The target was a stress-response A/B barrel domain-containing protein from the leotiomyceta fungi. Its site combined a helical surface, bearing both nonpolar and charged side chains, with a neighbouring loop and strand.

Target sequence: MTTTGVMHLVLFKLKDSLTEEQVKEFCDDMLALKSLCVHHETREPYIINSSGGRDNSPEGAQGGFTHGFVVEFSNEEQRDYYVFKDPAHQAFVKKNSPRFDDVRVLDYTKSVY

The binder was an antibody Fv with this starting sequence: VH: QVQLQESGPGLVKPSETLSLTCTVSGFSMKKILYHWVRQAPGKGLEWLGVILSNKLVTYNTPFTSRLTISVDTSKNQFSLKLSSVTAADTAVYYCARSVNNALEHWGQGTLVTVSS VL: EIVLTQSPDFQSVTPKEKVTITCRASQSVFQYLHWYQQKPDQSPKLLIKHKSELVSGIPSRFSGSGSGTDFTLTINSLEAEDAATYYCQQSLLFPLTFGQGTKLEIK

The two are predicted to dock like this:
């Protein structure tokens, strides 16, 4: 059991041309990763929590990004598996990458400043 | 400083297995990806596959039935085996490592010729 | 699989000139595009990572730019030692893929 969690923050700039249904499909796909991502060794889901939504920041500092998602892992090894190997994640990127113009990622270990 | 060095036989007979080892020095922490890349004489670079620190592998599609990449952490080595070789597998084979998906460190390369 | 197409395949160039090499991806790879230099009988050497980030130790005459599908490597004032073959590589999706290469020769 680790005492340090890893937070994976992802900002997407979805294309202006997407319909509301396409935006919903994108968001549903991203959130479904919590159940679809299964670690090959344990054969269990390993994402602790996942959430996201459309930007509604009033500050104007979002840089054109339209949606944000937060994915929580128990440790760096599980985050690395997600990023580099997980087939559900790879399929998500392949299907959905034509639907956004930009992506930005920031990861941190909780309480490590 | 990280260094990678390929080793193995330079000549392999058709239908046999090509076997190479990459020795890594300048020991580095987890999060390292180890790749094999090859280059046929006069041709471009072809990515073969990668092994992650947890021993997961991903192979380029044409090689999934013939290629095995493995690691021996006690020796700081990772290996390539390519079965059922033909003359088309003649190439310089490179090992390489990445941290952020760019291949930052490369071995010198070793020529493997497939010939009777 | 993401196909990368470089242009030109070959270019004969004069020292001190500005040289531009392009790489076009079959789909957006965002910033996940890298450039390598390979001199004869040598291993590839990483020049630019993530579209525009110059690798430490690489001369500042090299720069990268682009927009998701169309990327450019620029050599602002060519030196004789820059004669080499240049490759782009994407890392958005496995399998990792390289462009076919652009060979620069000194005229």
């Amino acid at each position: 059991m680790t005492t340090t969690g890893v937070m994976h923050l992802v900002l997407f700039k979805l294309k202006d041309s997407l319909t509301e249904e396409q935006v919903k499909e994108f968001c549903d796909d991203m959130l479904a990763l919590k159940s679809l991502c299964v670690h090959h060794e344990t054969r269990e889901p390993y994402i602790i929590n996942s959430s996201g939504g459309r930007d509604n920041s009033p500050e104007g500092a979002q840089g054109g990004f339209t949606h944000g998602f937060v994915v929580e892992f128990s440790n760096e090894e599980q985050r690395d598996y997600y990023v580099f190997k997980d087939p559900a994640h790879q399929a998500f990127v392949k299907k959905n990458s034509p639907r956004f113009d930009d992506v930005r990622v920031l990861d941190y270990t909780k309480s490590v400043y | 400083q990280v260094q990678l060095q390929e080793s193995g036989p330079g000549l392999v007979k058709p239908s046999e297995t090509l076997s190479l080892t990459c020795t890594v020095s300048g020991f580095s922490m987890k999060k390292i990806l180890y790749h094999w890349v090859r280059q046929a004489p006069g041709k471009g670079l072809e990515w073969l596959g990668v092994i992650l620190s947890n021993k997961l592998v991903t192979y380029n599609t044409p090689f999934t039935s013939r290629l095995t990449i493995s690691v021996d952490t006690s020796k700081n080595q990772f290996s390539l085996k390519l079965s059922s070789v033909t003359a088309a597998d003649t190439a310089v084979y490179y090992c390489a490592r990445s941290v952020n998906n760019a291949l930052e460190h490369w071995g010198q390369g070793t020529l493997v010729t497939v010939s009777s | 699989e993401i196909v990368l197409t470089q242009s030109p395949d070959f270019q004969s160039v004069t020292p001190k000139e500005k040289v531009t090499i392009t790489c076009r991806a079959s789909q957006s790879v965002f910033q996940y595009l890298h450039w390598y230099q390979q001199k004869p009988d040598q291993s590839p050497k990483l020049l630019i990572k993530h579209k525009s980030e110059l690798v430490s130790g690489i001369p500042s005459r090299f720069s990268g730019s682009g927009s998701g599908t169309d990327f450019t490597l620029t050599i602002n004032s060519l030196e004789a030692e820059d004669a080499a073959t240049y490759y782009c590589q994407q890392s958005l999706l496995f399998p990792l893929t390289f462009g076919q290469g652009t060979k620069l020769e000194i005229k």

Nothing was measured in the laboratory, and all structures and outcomes were computed predictions. Residues are numbered sequentially along each chain. Binder residues carry the label VH or VL, and unlabelled residues belong to the target.

In the starting model, VH Leu33, VH Leu52 and VL Phe94 gathered around Phe84, while VH Val57 and VH Thr58 hydrogen-bonded to Lys85. VL Leu92 and VL Leu93 rested on Val93, and VL Phe30 lay across the loop and strand around Phe100. Each variant was made from, and compared with, the best design so far, called the parent.

With VH K31T+V57Q, the parent was predicted to remain the better binder. VH Lys31 had formed a salt bridge with Glu76, although it also lay near the like-charged Arg79, and VH Val57 had bonded to Lys85 through its backbone. The variant could not be placed reliably on the target, so loss of the salt bridge was only a possible cause.

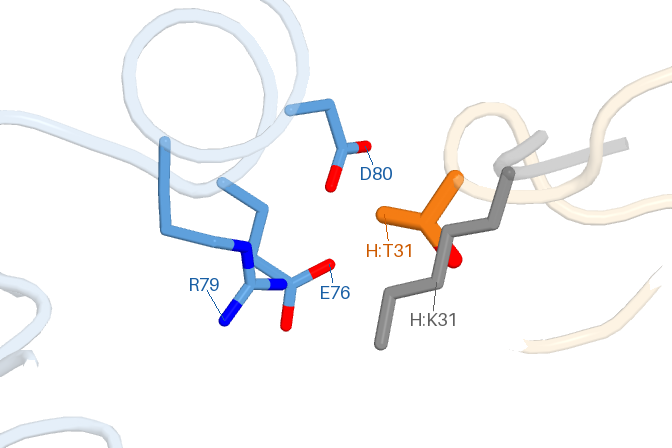
VH K31T beside Glu76, Arg79 and Asp80, with the old side chain in gray, the new one in orange and target residues in blue. Throughout, dashed lines are the polar contacts of just the one model drawn; a bond that most other predictions lack is treated as absent in the text.

By the model's reckoning, the VH L33F+V57L variant was a weaker binder than the parent. The mutations enlarged the CDR-H1 residue that touched Phe84 and the CDR-H2 residue whose backbone held Lys85. No dependable structure emerged to show which was responsible.

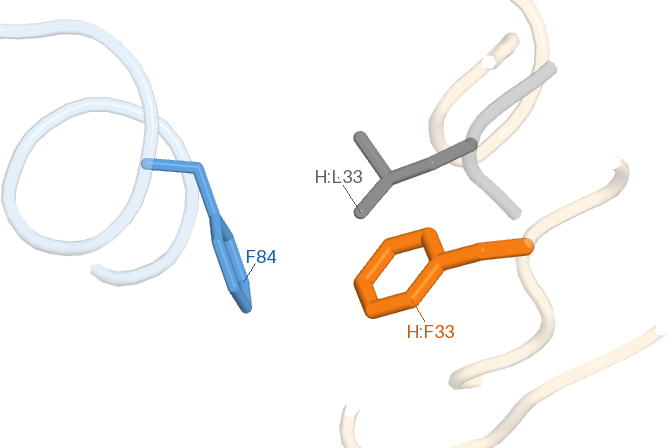
VH L33F beside Phe84.

Once VH L56I+V57Q was made, the predicted interaction was about as strong as in the parent, which was kept. VH Leu56 had contacted His40, Tyr81 and Lys85, whereas the isoleucine met Glu77, Asp80 and Tyr81. VH Gln57 preserved the bond to Lys85, as a backbone interaction readily allows. This tolerance suggested that VH K31T had been the more costly mutation in the first variant.

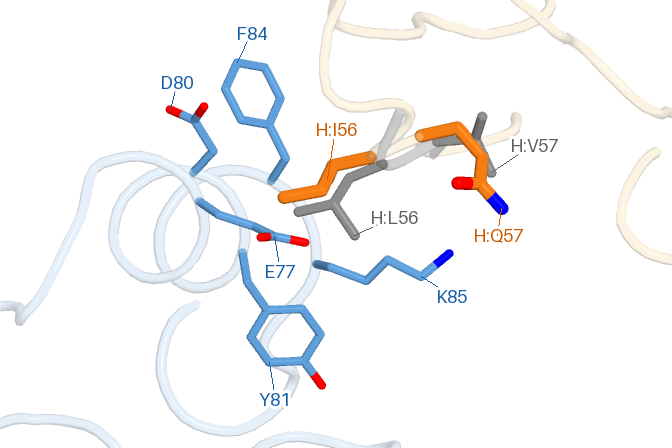
VH L56I+V57Q with Glu77, Asp80, Tyr81, Phe84 and Lys85, the old binder superimposed on the new pose.

Upon VL F94Q, the complex was predicted to form more readily. In CDR-L3, the phenylalanine had leaned against Phe84, and the glutamine instead hydrogen-bonded to that residue's backbone. The exchange probably satisfied a polar group while the VH leucines continued to supply nonpolar contact. This variant became the parent.

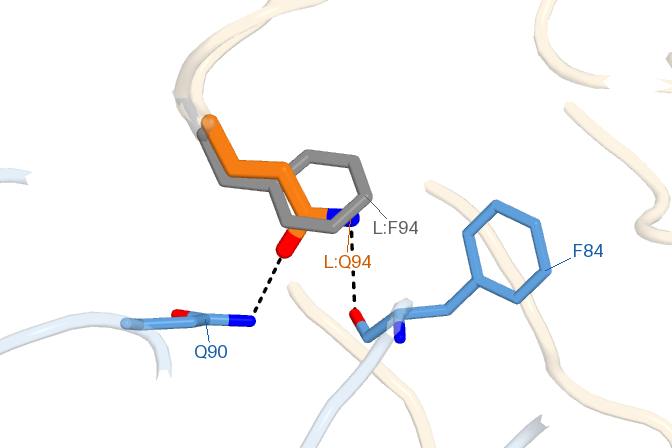
VL F94Q beside Phe84 and Gln90.

Modeling suggested that, upon VH L52T, the binder lost a great deal of affinity. VH Leu52, in CDR-H2, had lain against Phe84 and Lys85, and the threonine variant had no trustworthy binding geometry. A shorter, more polar side chain was probably unable to cover the aromatic ring as leucine had.

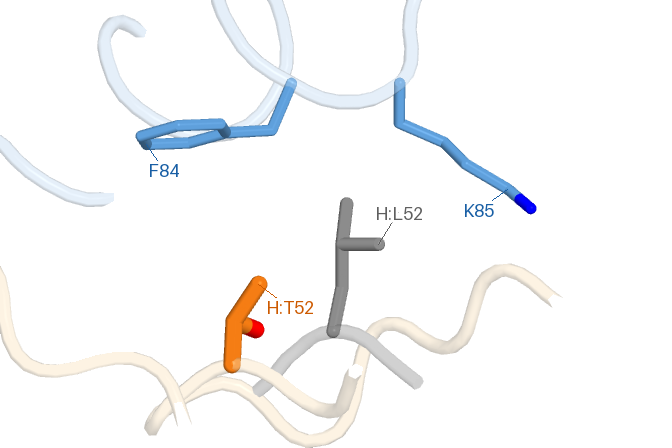
VH L52T beside Phe84 and Lys85.

With VL Q31K, the parent was expected to be by far the better binder. VL Gln31, in CDR-L1, had hydrogen-bonded to the backbone of Val103. Lysine removed the amide and added a positive charge near a strand carrying both Asp102 and Arg104. The variant's placement was too uncertain to show why this was so costly in this parent.

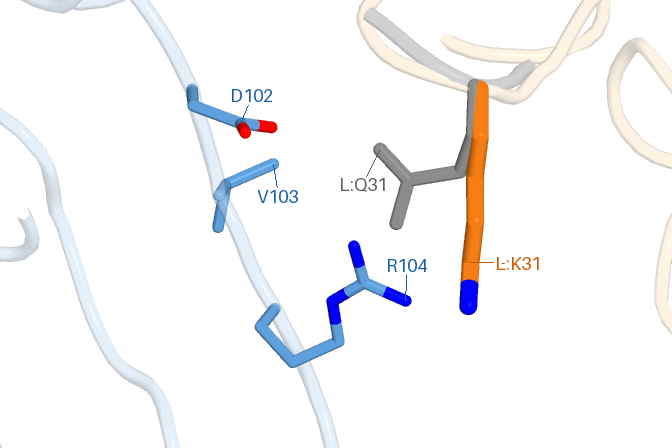
VL Q31K with Asp102, Val103 and Arg104, the variant superimposed on the earlier design's pose.

The model rated the VH N54K variant a weaker binder than the parent. VH Asn54 had only grazed His40, Glu77 and Tyr81, and the lysine found no stable partner despite the acidic residues in this region. Elsewhere in CDR-H2, VH Leu52 gained contact with Asp80 and VH Leu56 lost His40. These small shifts did not clearly explain the decline.

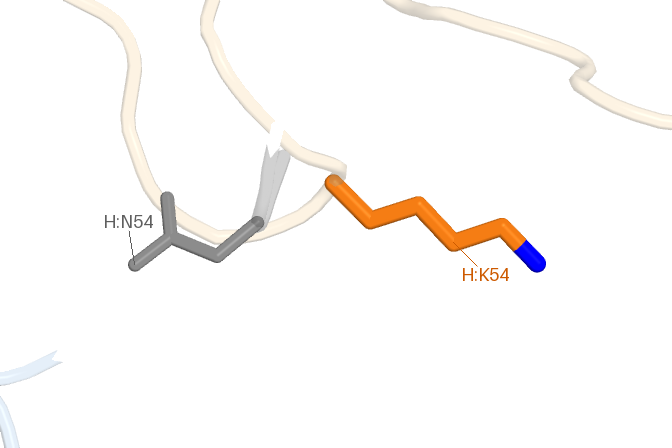
VH N54K, with the old binder superimposed on the new pose and no target residue near enough to be drawn.

Once VH L33F was made on its own, the predicted interaction was undermined. The phenylalanine kept the leucine's contact with Phe84 and also reached Asp80. Touching more of the target was therefore no advantage, perhaps because the ring crowded the site or shielded a carboxylate without offering it a hydrogen bond.

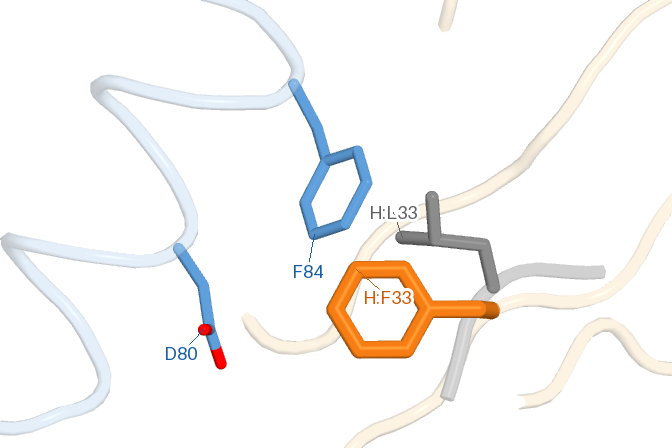
VH L33F beside Asp80 and Phe84.

Upon VH T58V + VL F30V, the modeled complex formed more readily. VH Val58 gave up the threonine's hydrogen bond to Lys85 and joined the nonpolar cluster on Phe84. VL Phe30 had spanned Ser97 and Phe100 through Val103, whereas the smaller valine touched only Phe100 and Asp102. The backbone of VL Ser28 now bonded to Ser97, and VH Leu52 and VH Leu56 reached Asp80, the latter leaving His40. Both domains seemed to have settled differently, and neither mutation could be credited alone. Both were carried forward.

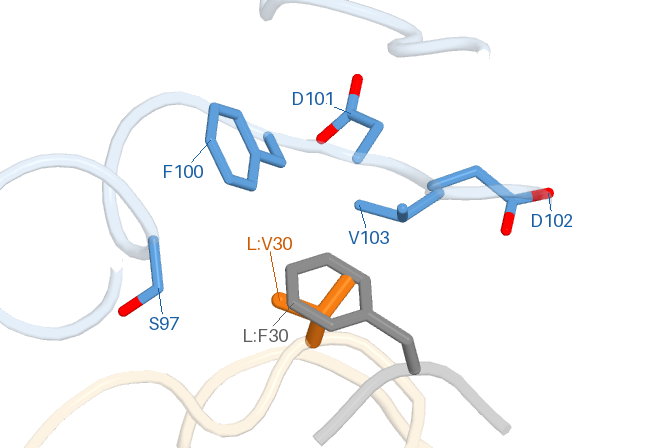
VL F30V beside Ser97 and Phe100 through Val103.

Modeling suggested that, upon VL V30I+Q94P, the binder gained affinity. The slightly longer VL Ile30 kept Phe100 and Asp102 and added Ser97, against which VL Ser28 also settled. VL Gln94 had by now only brushed Phe84 and Gln90, and proline replaced it with a compact ring seated on Gln90, possibly stiffening CDR-L3 as well. VH Leu56 lost contact with Tyr81. The double variant became the parent.

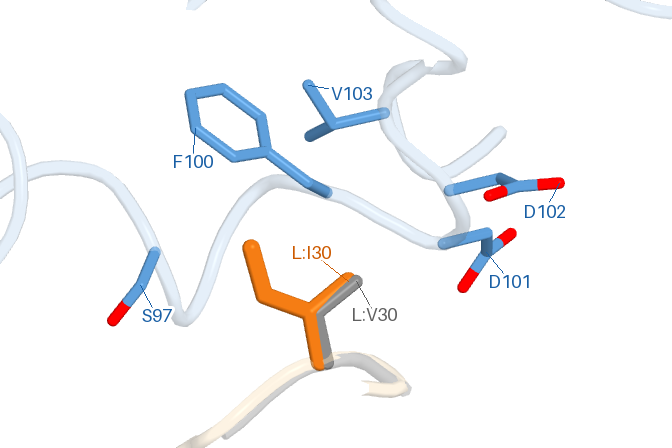
VL V30I beside Ser97 and Phe100 through Val103.

With VL Q31K+Y32F, the parent was predicted to be outperformed. VL Gln31 had hydrogen-bonded to Asp102 and the backbone of Val103, and the lysine formed a salt bridge with Asp102 despite the nearby Arg104. VL Tyr32 had skimmed Val103, while the phenylalanine made no lasting contact. Because VL Q31K alone had been very damaging earlier, its effect seemed to depend on VL Phe32, on the mutations accepted in between, or on both. The pair was retained in the new parent.

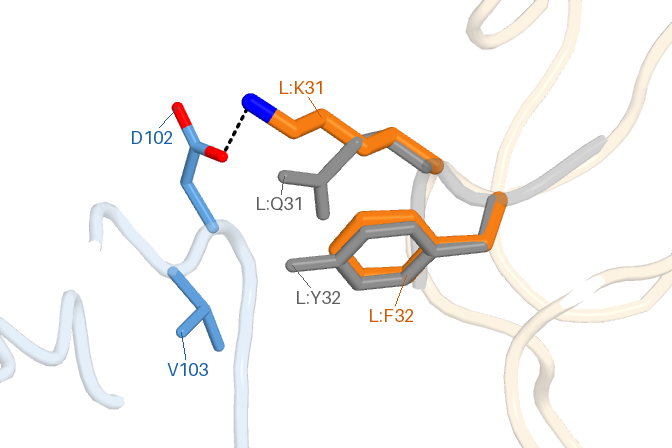
VL Q31K+Y32F beside Asp102 and Val103.

By the model's reckoning, the VL S28R+L93F variant was a much weaker binder than the parent. The arginine kept contact with Pro98, bonded to the backbones of Pro98 and Phe100, and formed a salt bridge with Asp101. However, it approached the like-charged Lys15 and gave up the serine's hold on Ser97. VL Phe93 kept Val93 and Lys94 but lost Gln90, as did VL Pro94. The new polar bonds apparently could not offset a poorer fit along the helix, although the two mutations were not tested separately.

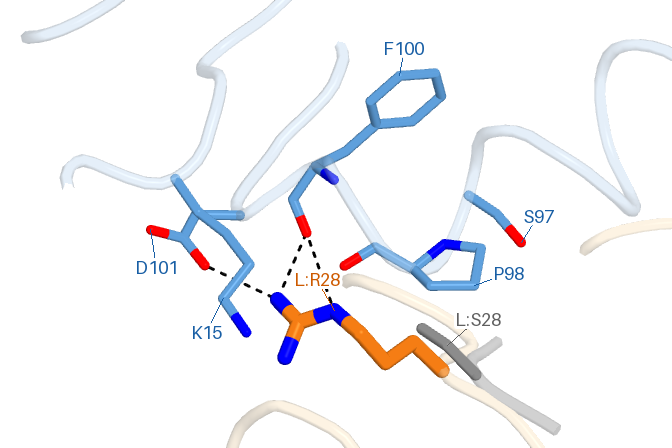
VL S28R beside Lys15, Ser97, Pro98, Phe100 and Asp101.

Once VL I30N was made, the computed interaction was weakened. Asparagine still touched Phe100 and bonded to its backbone, but lost the isoleucine's contacts with Ser97 and Asp102. A hydrogen bond that VH Asn54 made to Asp80 in the parent also disappeared, while VH Leu56 gained Tyr81 and VL Phe32 gained Val103. Nonpolar coverage seemed to be worth more here than an added backbone bond.

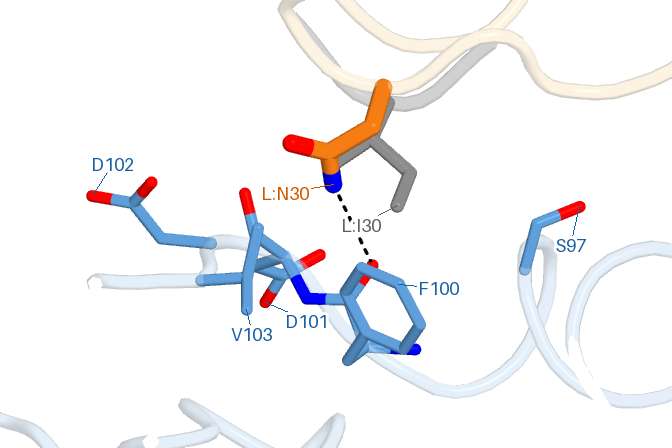
VL I30N beside Ser97 and Phe100 through Val103.

Upon VH L52K + VL I30F, the complex was predicted to form far less readily. VH Lys52 made a salt bridge with Asp80, but abandoned Phe84 and came close to Arg79. VL Phe30 kept Ser97 and Phe100 and exchanged Asp102 for Asp101. Although VH Lys31 regained its salt bridge with Glu76, VH Asn54 and VL Ser28 lost their hydrogen bonds and VH Leu56 left Lys85. Uncovering Phe84 was a plausible cause, in keeping with VH L52T, but the bulkier VL residue may have contributed.

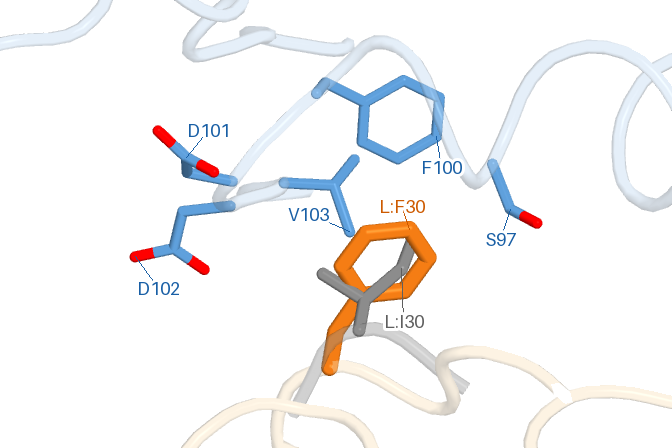
VL I30F beside Ser97 and Phe100 through Val103.

Modeling suggested that, upon VH N100Q + VL I30V, the binder roughly retained its affinity, and the parent was kept. Neither asparagine nor glutamine at VH position 100, in CDR-H3, engaged the target steadily, and VL Val30 touched Ser97, Phe100 and Asp102 just as isoleucine had. This hinted, without proving it, that proline had mattered more in the earlier VL V30I+Q94P pair.

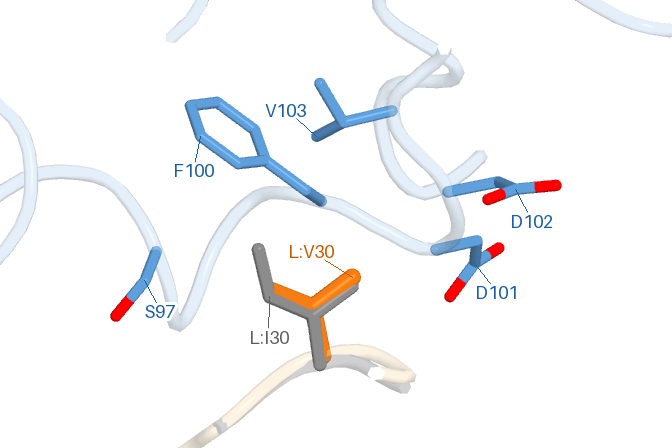
VL I30V beside Ser97 and Phe100 through Val103.

With VH L52I + VL K31S, the parent was predicted to be about matched as a binder, and it was not replaced. VH Ile52 preserved the leucine's contacts with Asp80 and Phe84. VL Ser31 held Asp102 by a hydrogen bond instead of a salt bridge, which also removed the like charge near Arg104, and these effects may have balanced. VH Asn54 lost its bond to Asp80 and VH Val58 lost contact with Lys85, with no evident net cost.

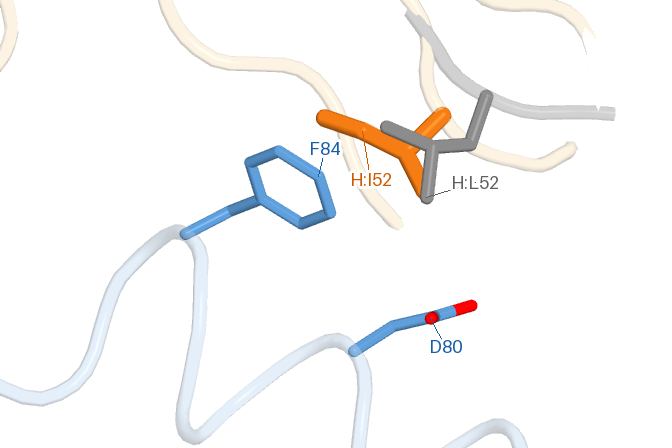
VH L52I beside Asp80 and Phe84.

The best design overall was thus the one reached with VL Q31K+Y32F, which differed from the start by VH T58V and VL F30I+Q31K+Y32F+F94P. It was predicted to bind far better than the starting Fv, and its interface was modeled with confidence.

Final sequence: VH: QVQLQESGPGLVKPSETLSLTCTVSGFSMKKILYHWVRQAPGKGLEWLGVILSNKLVVYNTPFTSRLTISVDTSKNQFSLKLSSVTAADTAVYYCARSVNNALEHWGQGTLVTVSS VL: EIVLTQSPDFQSVTPKEKVTITCRASQSVIKFLHWYQQKPDQSPKLLIKHKSELVSGIPSRFSGSGSGTDFTLTINSLEAEDAATYYCQQSLLPPLTFGQGTKLEIK

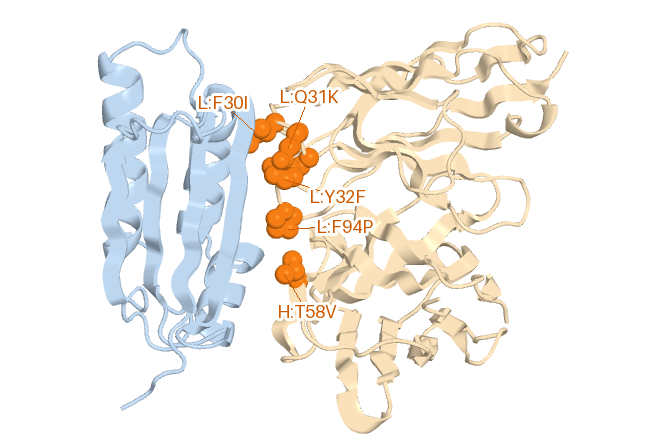
The whole final complex, with the target in pale blue, the binder in pale orange and the side chains that differ from the start as orange spheres.

Taken together, the predictions favored a binder that surrounded Phe84 with medium-sized aliphatic side chains: leucine at VH 33, leucine or isoleucine at VH 52 and VH 56, and valine at VH 58. The backbone of VH 57 held Lys85, and VH Asn54 offered Asp80 a hydrogen bond that appeared dispensable. Along the helix from Gln90 to Pro98, the preferred design used VL Leu92, VL Leu93, VL Pro94 and the small VL Ser28. At the loop and strand, it needed a branched nonpolar residue, isoleucine or valine, at VL 30 and a polar partner for Asp102 at VL 31, where lysine or serine served in the final background.

The predictions disfavored a polar residue at VH 52 or VL 30, an aromatic ring at VH 33 and lysine at VH 54. Variants that gained a salt bridge while giving up close contact with Phe84 or Ser97 also fared poorly. Asp80, Asp101 and Asp102 each had a basic neighbour, so an added positive charge was favored only in a design that kept the surrounding fit intact.